# Mutating a nanobody against a tetratricopeptide repeat protein

The target was a tetratricopeptide repeat protein from Enterobacterales, possibly a single domain of it. The site lay mostly on helices and mixed numerous acidic side chains with aromatic and aliphatic ones.

Target sequence: TRETYNADGVSIIHCYINNKSIDSLYNPIEIREKASQSDDNAQYELGKYHYTCQDYDRGLKWLEKSADHKNIKALFLLAQMYNEGDGVKEDQTKYFSYLLKAAQLGLSDAQVEIGYLYLVGEGVEKNLPEAYQWHIKAAEQGNVHAHYNLGWIYQNGDGTEKNLDKAKFHFTVAAKSGMREAYEELKKLESNK

Starting nanobody (VHH, 124 residues): QWQLVESGGGLVQAGGSLRLSCTASGRSLSVYRVGWYRQTAGNEREWVAYINLFRYTDYADSVKGRFTISRDNAKNTVYLQMNSLKPEDTAVYYCAASRPGNGSDFREEGINSWGQGTPVTVSS

A model of the two together, with the target as the first chain:
């Protein structure tokens, strides 16, 4: 690690991999003190820093403490660590458990991801109505991928009644946000008159 | 740690056909965008085709009409049927998987997992 100071004289520590700064931690003494006092945001920041710097043991320790305090970012990062086996043995059950907690706390990216796990039954029994409901929750927050998936869900009738008008609506929202797949699918639906 | 495994590569004469397979162990591919890239020596990887969880497909212009991507979710496998092969199709072919939230396109920077590659040689 290397220590630098910003324009206000505040300490910043950096980690380097292959001579590139990979991540930095702002005000490391203060952050460590707050984390020790159960500040879940500080625990997340410290855990994320160690994780990004490939100190997976310390990263996991702090992220788990943060997640025990229901920190959404920590829950979601832990889910991804278990999904990919980053610093832990891959565990699809723990992946699903952490992801579900983040989704229940309102993270739309976690809600979309939970929705597609129910579509295929990975780590949970396949359940199309549950998949549909999670995608609806994410779309209500403006999640673009939720809108794209709902376009297909309504087109196919997956966990809800087939409805081409609703399919076109959701594809339109996703396409306006720049999602090319949604635009191409909308064109196909419109050209079939 | 889950892995993508390609098979089906080899040597074929121009005009011939090959079918590549990409299988995952310990992970369902059904929610992934799955596709193929190829690479010749000294060049960047080139996108070839992809298929998403809803079976939407797209192809590079250079292979359109000759290659077909498909998926068999029961076998947890994605296929690339390569017909009317040309010497310029000679490359190492890589299977790639991306979660639906990683970028707007099937781009190399958004790939979560890569296979080891399977060489394909098309002789004149």
């Amino acid at each position: 690690t290397r220590e630098t100071y910003n324009a206000d004289g505040v300490s910043i520590i950096h980690c380097y991999i292959n001579n590139k700064s990979i991540d930095s931690l702002y005000n490391p003494i203060e952050i460590r003190e707050k984390a020790s006092q159960s500040d879940d945001n500080a625990q997340y920041e410290l855990g994320k820093y160690h994780y990004t710097c490939q100190d997976y043991d310390r990263g996991l320790k702090w992220l788990e403490k943060s997640a025990d305090h229901k920190n959404i970012k920590a829950l979601f990062l832990l889910a991804q660590m278990y999904n990919e086996g980053d610093g832990v043995k891959e565990d699809q059950t723990k992946y699903f458990s952490y992801l579900l907690k983040a989704a229940q706390l309102g993270l739309s990216d976690a809600q979309v991801e939970i929705g597609y796990l129910y579509l295929v039954g990975e780590g949970v029994e396949k359940n199309l109505p549950e998949a549909y409901q999670w995608h609806i929750k994410a779309a209500e927050q403006g999640n673009v991928h939720a809108h794209y998936n709902l376009g297909w869900i309504y087109q196919n009738g997956d966990g809800t009644e087939k409805n081409l008008d609703k399919a076109k609506f959701h594809f339109t929202v996703a396409a306006k946000s720049g999602m090319r797949e949604a635009y191409e699918e909308l064109k196909k639906l419109e050209s079939n008159k | 740690q889950w892995q993508l495994v390609e098979s089906g590569g080899g040597l074929v004469q121009a005009g011939g056909s090959l079918r590549l397979s990409c299988t995952a162990s310990g992970r369902s591919l059904s929610v992934y965008r799955v596709g193929w890239y190829r690479q010749t020596a000294g060049n960047e990887r080139e996108w070839v085709a992809y298929i998403n969880l809803f079976r939407y497909t797209d192809y590079a212009d250079s292979v359109k009409g000759r290659f077909t991507i498909s998926r068999d979710n029961a076998k947890n496998t994605v296929y690339l049927q390569m017909n009317s092969l040309k010497p310029e199709d000679t490359a190492v072919y890589y299977c790639a998987a991306s979660r639906p939230g990683n970028g707007s396109d099937f781009r190399e920077e958004g790939i979560n997992s890569w296979g080891q590659g399977t060489p394909v040689t098309v002789s004149s």

All structures and binding outcomes here were predicted computationally, and none was measured. Numbering runs sequentially along each chain and follows no antibody scheme. Every mutation was made in the binder, and each design was compared with its parent sequence, the best one up to that point.

## Design 1: Tyr56→Arg

Tyr56→Arg in CDR2 underperformed the starting nanobody by a wide margin in silico. The tyrosine had rested against target Glu181 and Glu184. Arginine might seem a natural partner for those acids, but no reliable complex was predicted, suggesting that the ring's packing mattered more than complementary charge.

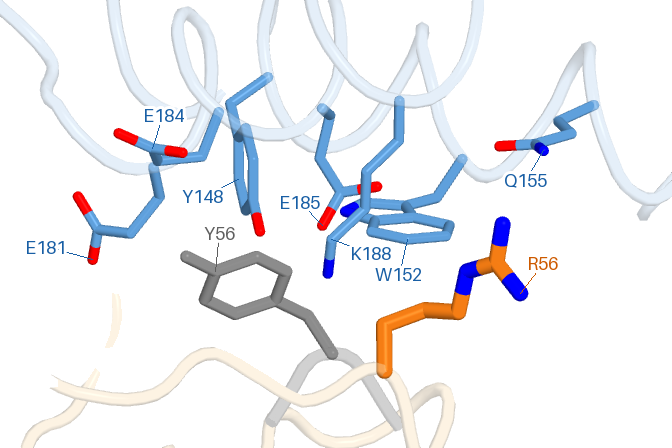
Tyr56→Arg near target Glu181 and Glu184, with the old side chain gray, the new one orange and target residues blue. In every panel, a dashed line is a polar contact in that particular model; the description keeps to bonds found in a majority of the models.

## Design 2: Arg27→Lys

The predicted effect of Arg27→Lys in CDR1 was positive. Lysine kept arginine's salt bridge to target Glu90 and added hydrogen bonds to the side chain and backbone of target Asn83, perhaps because its compact ammonium group fitted better. Binder Trp2 and Tyr32 also engaged target Glu84, and binder Ser28 reached target Glu122, while binder Val31 left target Val120. This became the parent sequence.

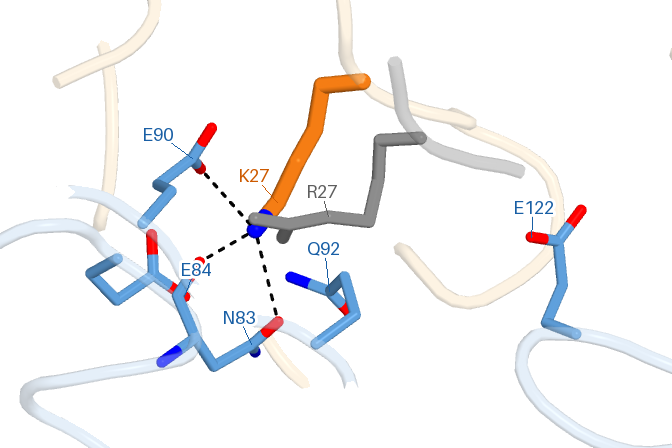
Arg27→Lys beside target Asn83, Glu84 and Glu90.

## Design 3: Leu53→Phe

Leu53→Phe in CDR2 was about neutral in silico. Leucine had touched target Tyr116, and the larger ring extended to target Leu119 and Val120 as well. The broader hydrophobic contact brought no clear benefit, and the parent sequence stayed.

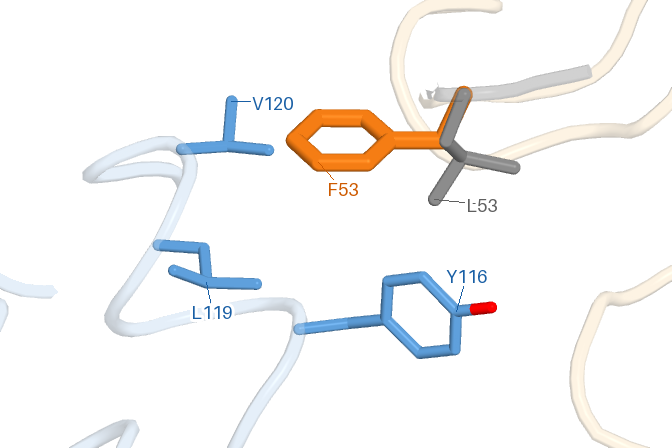
Leu53→Phe with target Tyr116, Leu119 and Val120.

## Design 4: Tyr56→Phe

With Tyr56→Phe, the design roughly matched its parent in silico and was not kept. Phenylalanine preserved the packing against target Glu181 and Glu184 and reached target Glu185, so the tyrosine hydroxyl appeared dispensable.

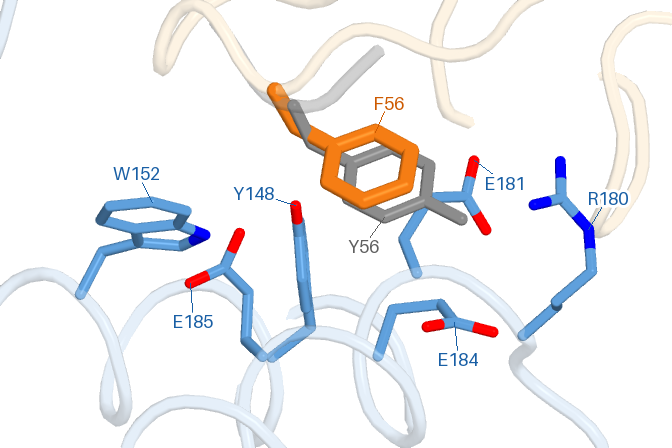
Tyr56→Phe among target Glu181, Glu184 and Glu185.

## Design 5: Lys27→Gln and Tyr32→His

Together, Lys27→Gln and Tyr32→His in CDR1 had a strongly negative predicted effect. Uncharged glutamine held the backbone of target Asn83 but lost that residue's side chain and the salt bridge to target Glu90. Histidine did not replace the tyrosine's hydrogen bond to target Glu84. Either loss could have been responsible.

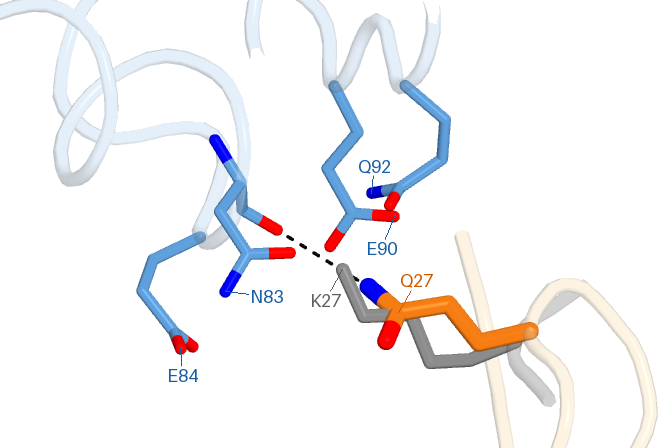
Lys27→Gln near target Asn83, Glu84 and Glu90.

## Design 6: Asn52→Tyr and Tyr56→Phe

The CDR2 pair Asn52→Tyr and Tyr56→Phe greatly underperformed in silico, and the binder could not be placed with confidence. Since Tyr56→Phe alone had been tolerated, the likelier cause was position 52, where a bulky ring replaced a small amide that had hydrogen-bonded to target Tyr148.

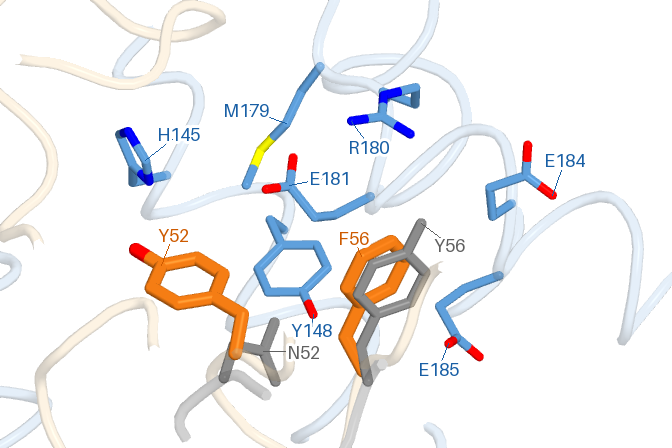
Asn52→Tyr and Tyr56→Phe with target Tyr148, Glu181 and Glu184.

## Design 7: Tyr56→Lys

For Tyr56→Lys, the predicted effect was sharply negative. No dependable binding mode emerged. As with arginine, a flexible cation apparently could not stand in for a flat ring against target Glu181 and Glu184.

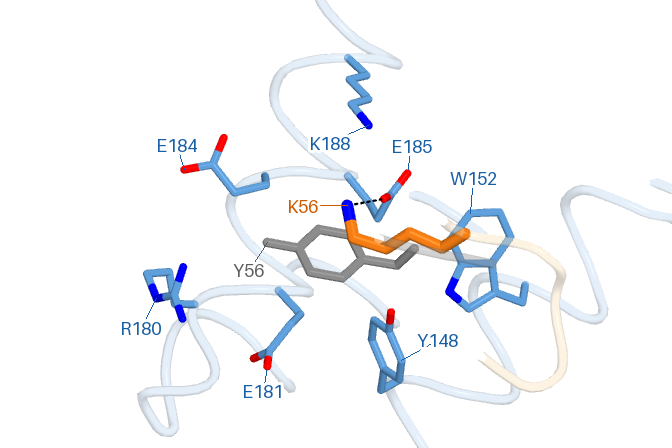
Tyr56→Lys near target Glu181, Glu184 and Lys188.

## Design 8: Lys27→Leu

Lys27→Leu underperformed heavily in silico, leaving the binder's placement uncertain. A leucine side chain can offer neither hydrogen bonds to target Asn83 nor a charge to target Glu90, which suggested that lysine's polar tip was what counted.

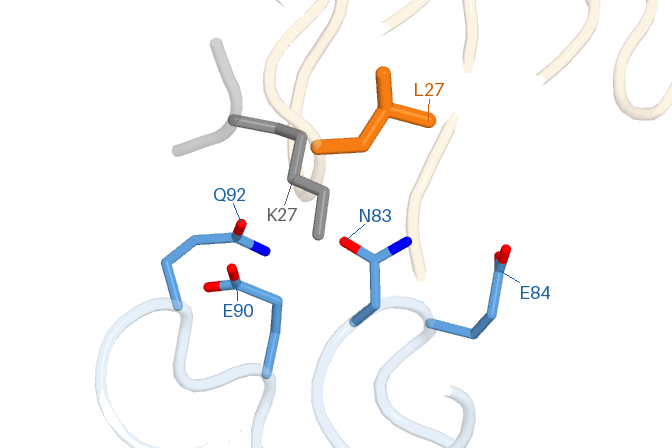
Lys27→Leu beside target Asn83 and Glu90.

## Design 9: Arg99→Tyr and Arg107→Asp

Arg99→Tyr and Arg107→Asp in CDR3 had little net predicted effect and were not carried forward. Tyrosine gave up the salt bridge to target Glu113 but still lay against it, and may have compensated by hydrogen-bonding to target Tyr95 and touching target Tyr116. Binder position 107 made no consistent contact before or after.

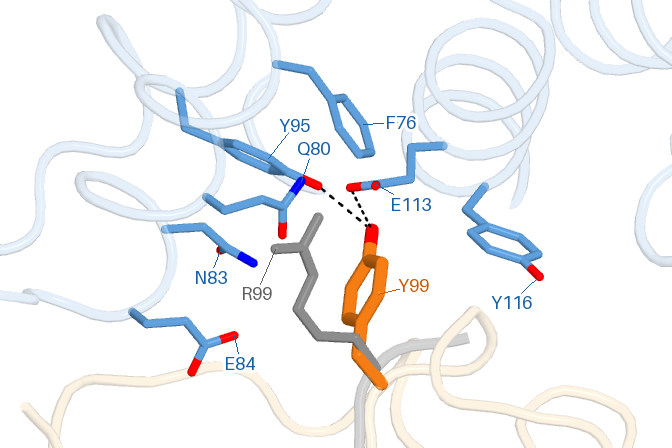
Arg99→Tyr with target Tyr95, Glu113 and Tyr116.

## Design 10: Lys27→Arg and Arg99→Tyr

Combining Lys27→Arg with Arg99→Tyr gave a large negative predicted effect. Arginine at 27 formed salt bridges to target Glu84 and Glu90 but lost the hydrogen bond to the side chain of target Asn83. Tyrosine at 99 only leaned on target Glu113, with nothing to replace the former salt bridge. Both changes may have contributed.

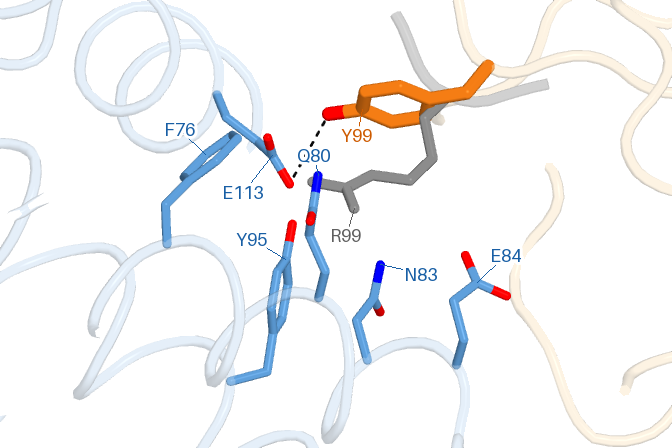
Arg99→Tyr near target Gln80, Tyr95 and Glu113.

## Design 11: Phe54→Ile

In silico, Phe54→Ile in CDR2 underperformed severely. The phenylalanine had nestled among target Tyr116, Leu119, Tyr148, Asn149 and Trp152. Isoleucine yielded no trustworthy complex, probably because a smaller, branched side chain could not cover this largely aromatic surface.

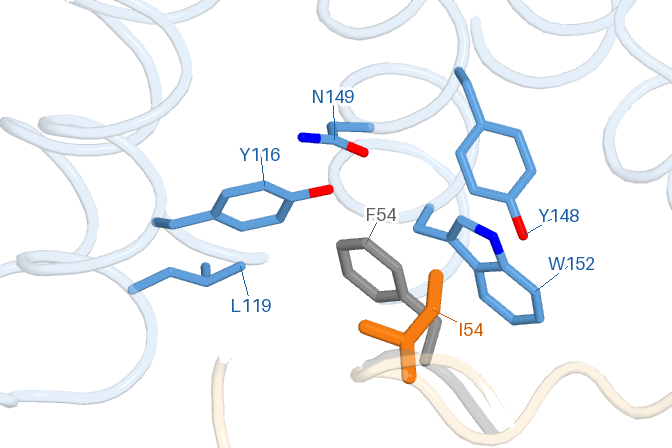
Phe54→Ile laid onto the earlier design's pose, with target Tyr116, Leu119, Tyr148, Asn149 and Trp152.

## Design 12: Tyr56→Ile

The predicted effect of Tyr56→Ile was strongly negative. The ring's contacts with target Glu181 and Glu184 gave way to an unresolved interface. Hydrophobicity alone seemed insufficient, as only phenylalanine had been tolerated in tyrosine's place.

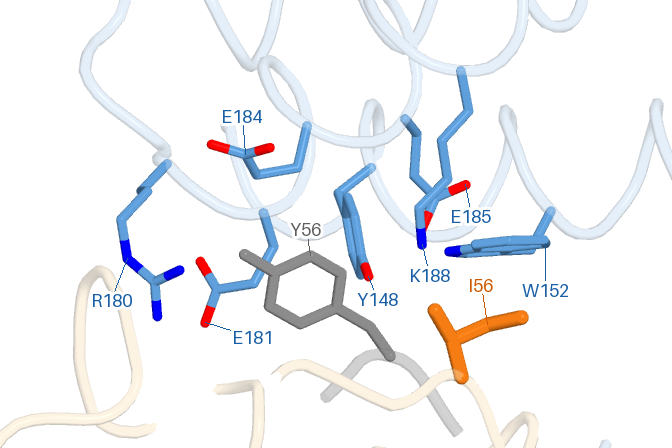
Tyr56→Ile near target Trp152, Glu181 and Glu184.

## Design 13: Ser28→Tyr and Asn52→Ser

Ser28→Tyr in CDR1 with Asn52→Ser in CDR2 greatly underperformed in silico and gave no convincing docked arrangement. The original residues had hydrogen-bonded to target Glu122 and Tyr148, respectively. Tyrosine may have been too large or serine too short, but the effects could not be separated.

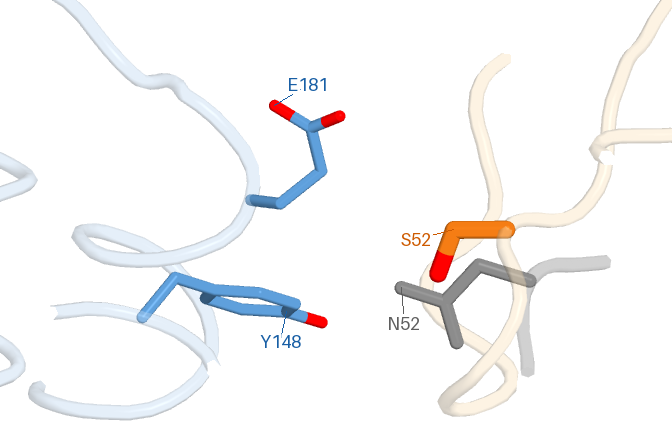
Asn52→Ser with target Tyr148 and Glu181.

## Design 14: Tyr32→Thr and Tyr56→Arg

Pairing Tyr32→Thr with Tyr56→Arg had a very negative predicted effect, and the complex was poorly defined. Arginine at 56 had done similar damage alone in the starting nanobody. Any added cost from shortening binder Tyr32, a hydrogen-bond partner of target Glu84, remained unknown.

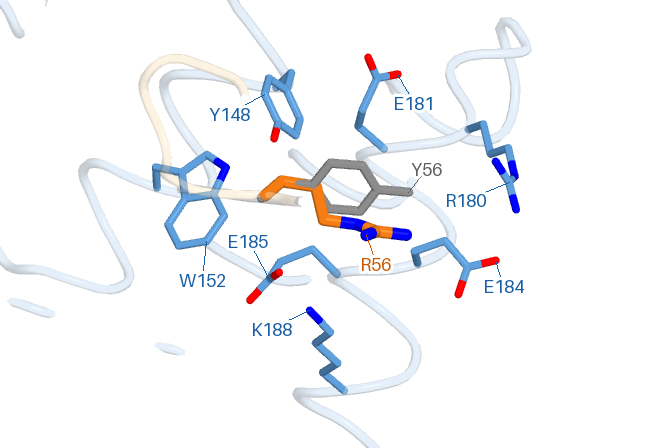
Tyr56→Arg laid onto the earlier design's pose, near target Glu181 and Glu184.

## Design 15: Leu53→Phe and Arg99→His

The design carrying Leu53→Phe and Arg99→His outperformed its parent in silico. Phenylalanine again spread from target Tyr116 onto Leu119 and Val120, although binder Phe54 lost touch with target Leu119. Histidine stayed against target Glu113 without arginine's salt bridge. Leu53→Phe alone had been neutral, which pointed to histidine or the combination, though the contacts did not clearly explain the gain. Both mutations entered the parent sequence.

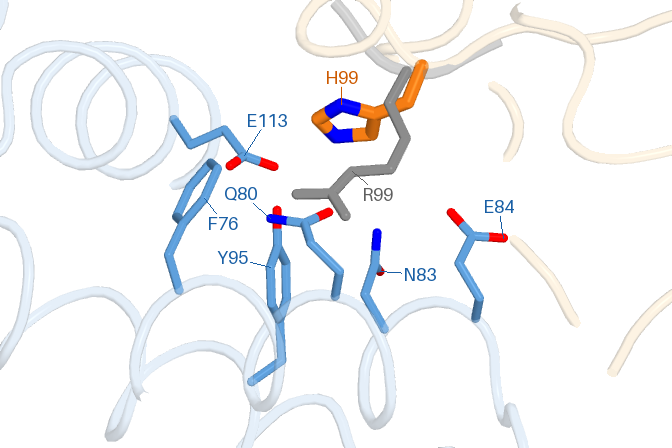
Arg99→His beside target Gln80, Tyr95 and Glu113.

## Design 16: Asn52→Phe and Phe53→Val

Asn52→Phe and Phe53→Val underperformed the new parent by far in silico, with no reliable pose. Phenylalanine at 52 could not reproduce the amide's hydrogen bond to target Tyr148, and valine at 53 was probably too short to span target Tyr116, Leu119 and Val120. Neither mutation was tested alone.

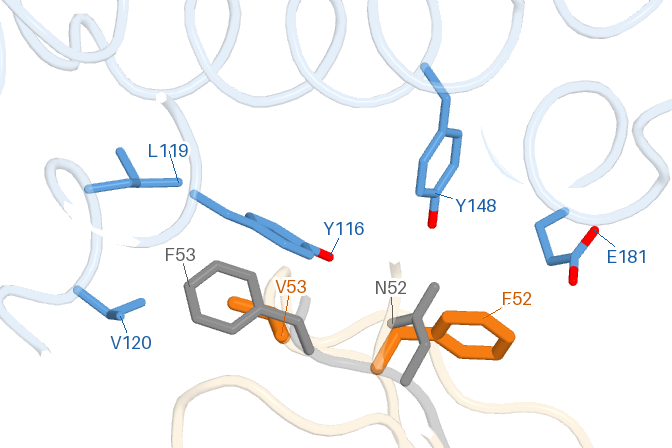
Asn52→Phe and Phe53→Val with target Tyr116, Leu119, Val120 and Tyr148.

## Design 17: Tyr50→Arg and Asp58→Gly

The predicted effect of Tyr50→Arg with Asp58→Gly in CDR2 was heavily negative. Tyrosine had both packed against and hydrogen-bonded to target Glu181, while aspartate had formed a salt bridge with target Arg180. The mutant could not be positioned reliably, plausibly because one or both anchors were gone.

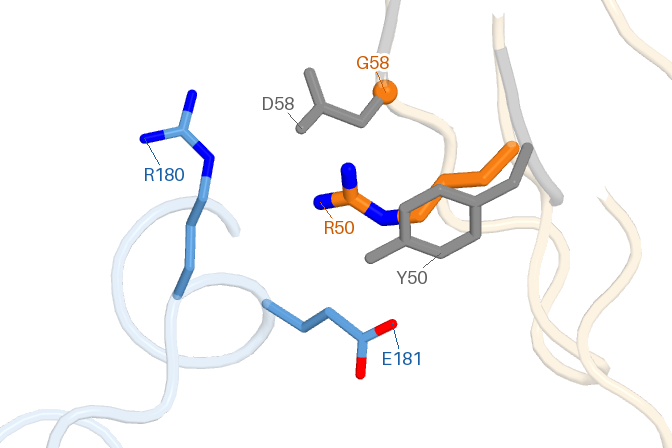
Tyr50→Arg and Asp58→Gly laid onto the earlier design's pose, beside target Arg180 and Glu181.

## Design 18: Val31→Ile and Gly101→Leu

Val31→Ile in CDR1 and Gly101→Leu in CDR3 together outperformed the parent sequence in silico, and both were kept. Isoleucine retained valine's contacts with target Tyr116 and Val120. Where glycine had made no lasting contact, leucine lay against target Asp109, Val112 and His145. Binder Ser104 also met target Met179, while binder Asn112 left target Glu84. The newly covered surface was a plausible source of the gain, but neither mutation was isolated.

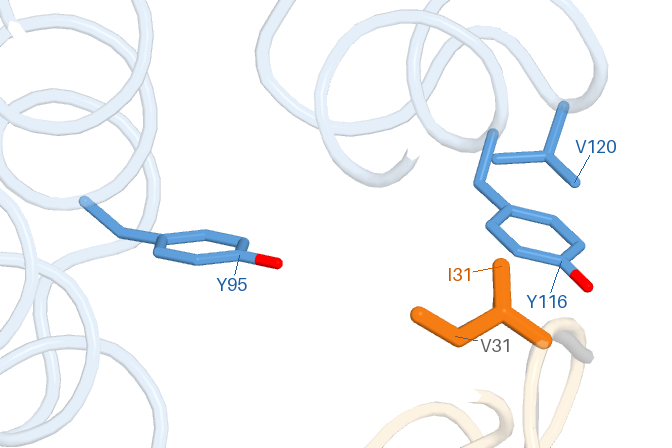
Val31→Ile with target Tyr95, Tyr116 and Val120.

## The final sequence

Design 18 was the best overall and far outperformed the starting nanobody in silico, with a confidently predicted interface. It carried Arg27→Lys, Val31→Ile, Leu53→Phe, Arg99→His and Gly101→Leu.

Final sequence: QWQLVESGGGLVQAGGSLRLSCTASGKSLSIYRVGWYRQTAGNEREWVAYINFFRYTDYADSVKGRFTISRDNAKNTVYLQMNSLKPEDTAVYYCAASHPLNGSDFREEGINSWGQGTPVTVSS

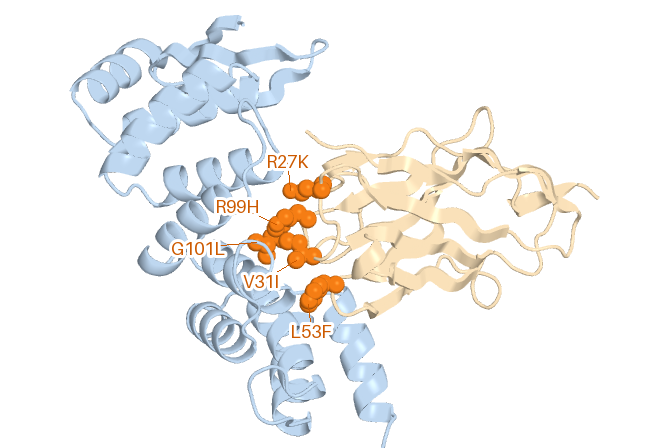
The final complex, with the target pale blue, the binder pale orange and side chains that differ from the start as orange spheres.

## What this target wants from a binder

In CDR1, the predictions favored lysine at 27, linking target Asn83 and Glu90. Designs with arginine, glutamine or leucine there all fared worse. Nearby, the hydroxyl-bearing binder residues Ser28 and Tyr32 supplied hydrogen bonds to target Glu122 and Glu84.

In CDR2, they favored aromatic rings: phenylalanine at 54 against target Asn149 and Trp152, and tyrosine or phenylalanine at 56 against target Glu181 and Glu184. Binder Tyr50, Asn52 and Asp58 appeared worth keeping as polar partners for target Glu181, Tyr148 and Arg180, respectively, although they were only changed in double mutants.

Predicted gains also came in pairs. One combined phenylalanine at 53, on target Tyr116, Leu119 and Val120, with histidine at 99 beside target Glu113. The other placed larger aliphatic side chains at 31 and 101, against target Val120 and Val112, respectively.

The predictions argued against isoleucine in place of the rings at 54 and 56 and, less directly, against bulky aromatics at 52. They also disfavored cations at 56 despite the neighboring glutamates, so an acidic surface alone was a poor reason to trade a well-packed ring for a positive charge.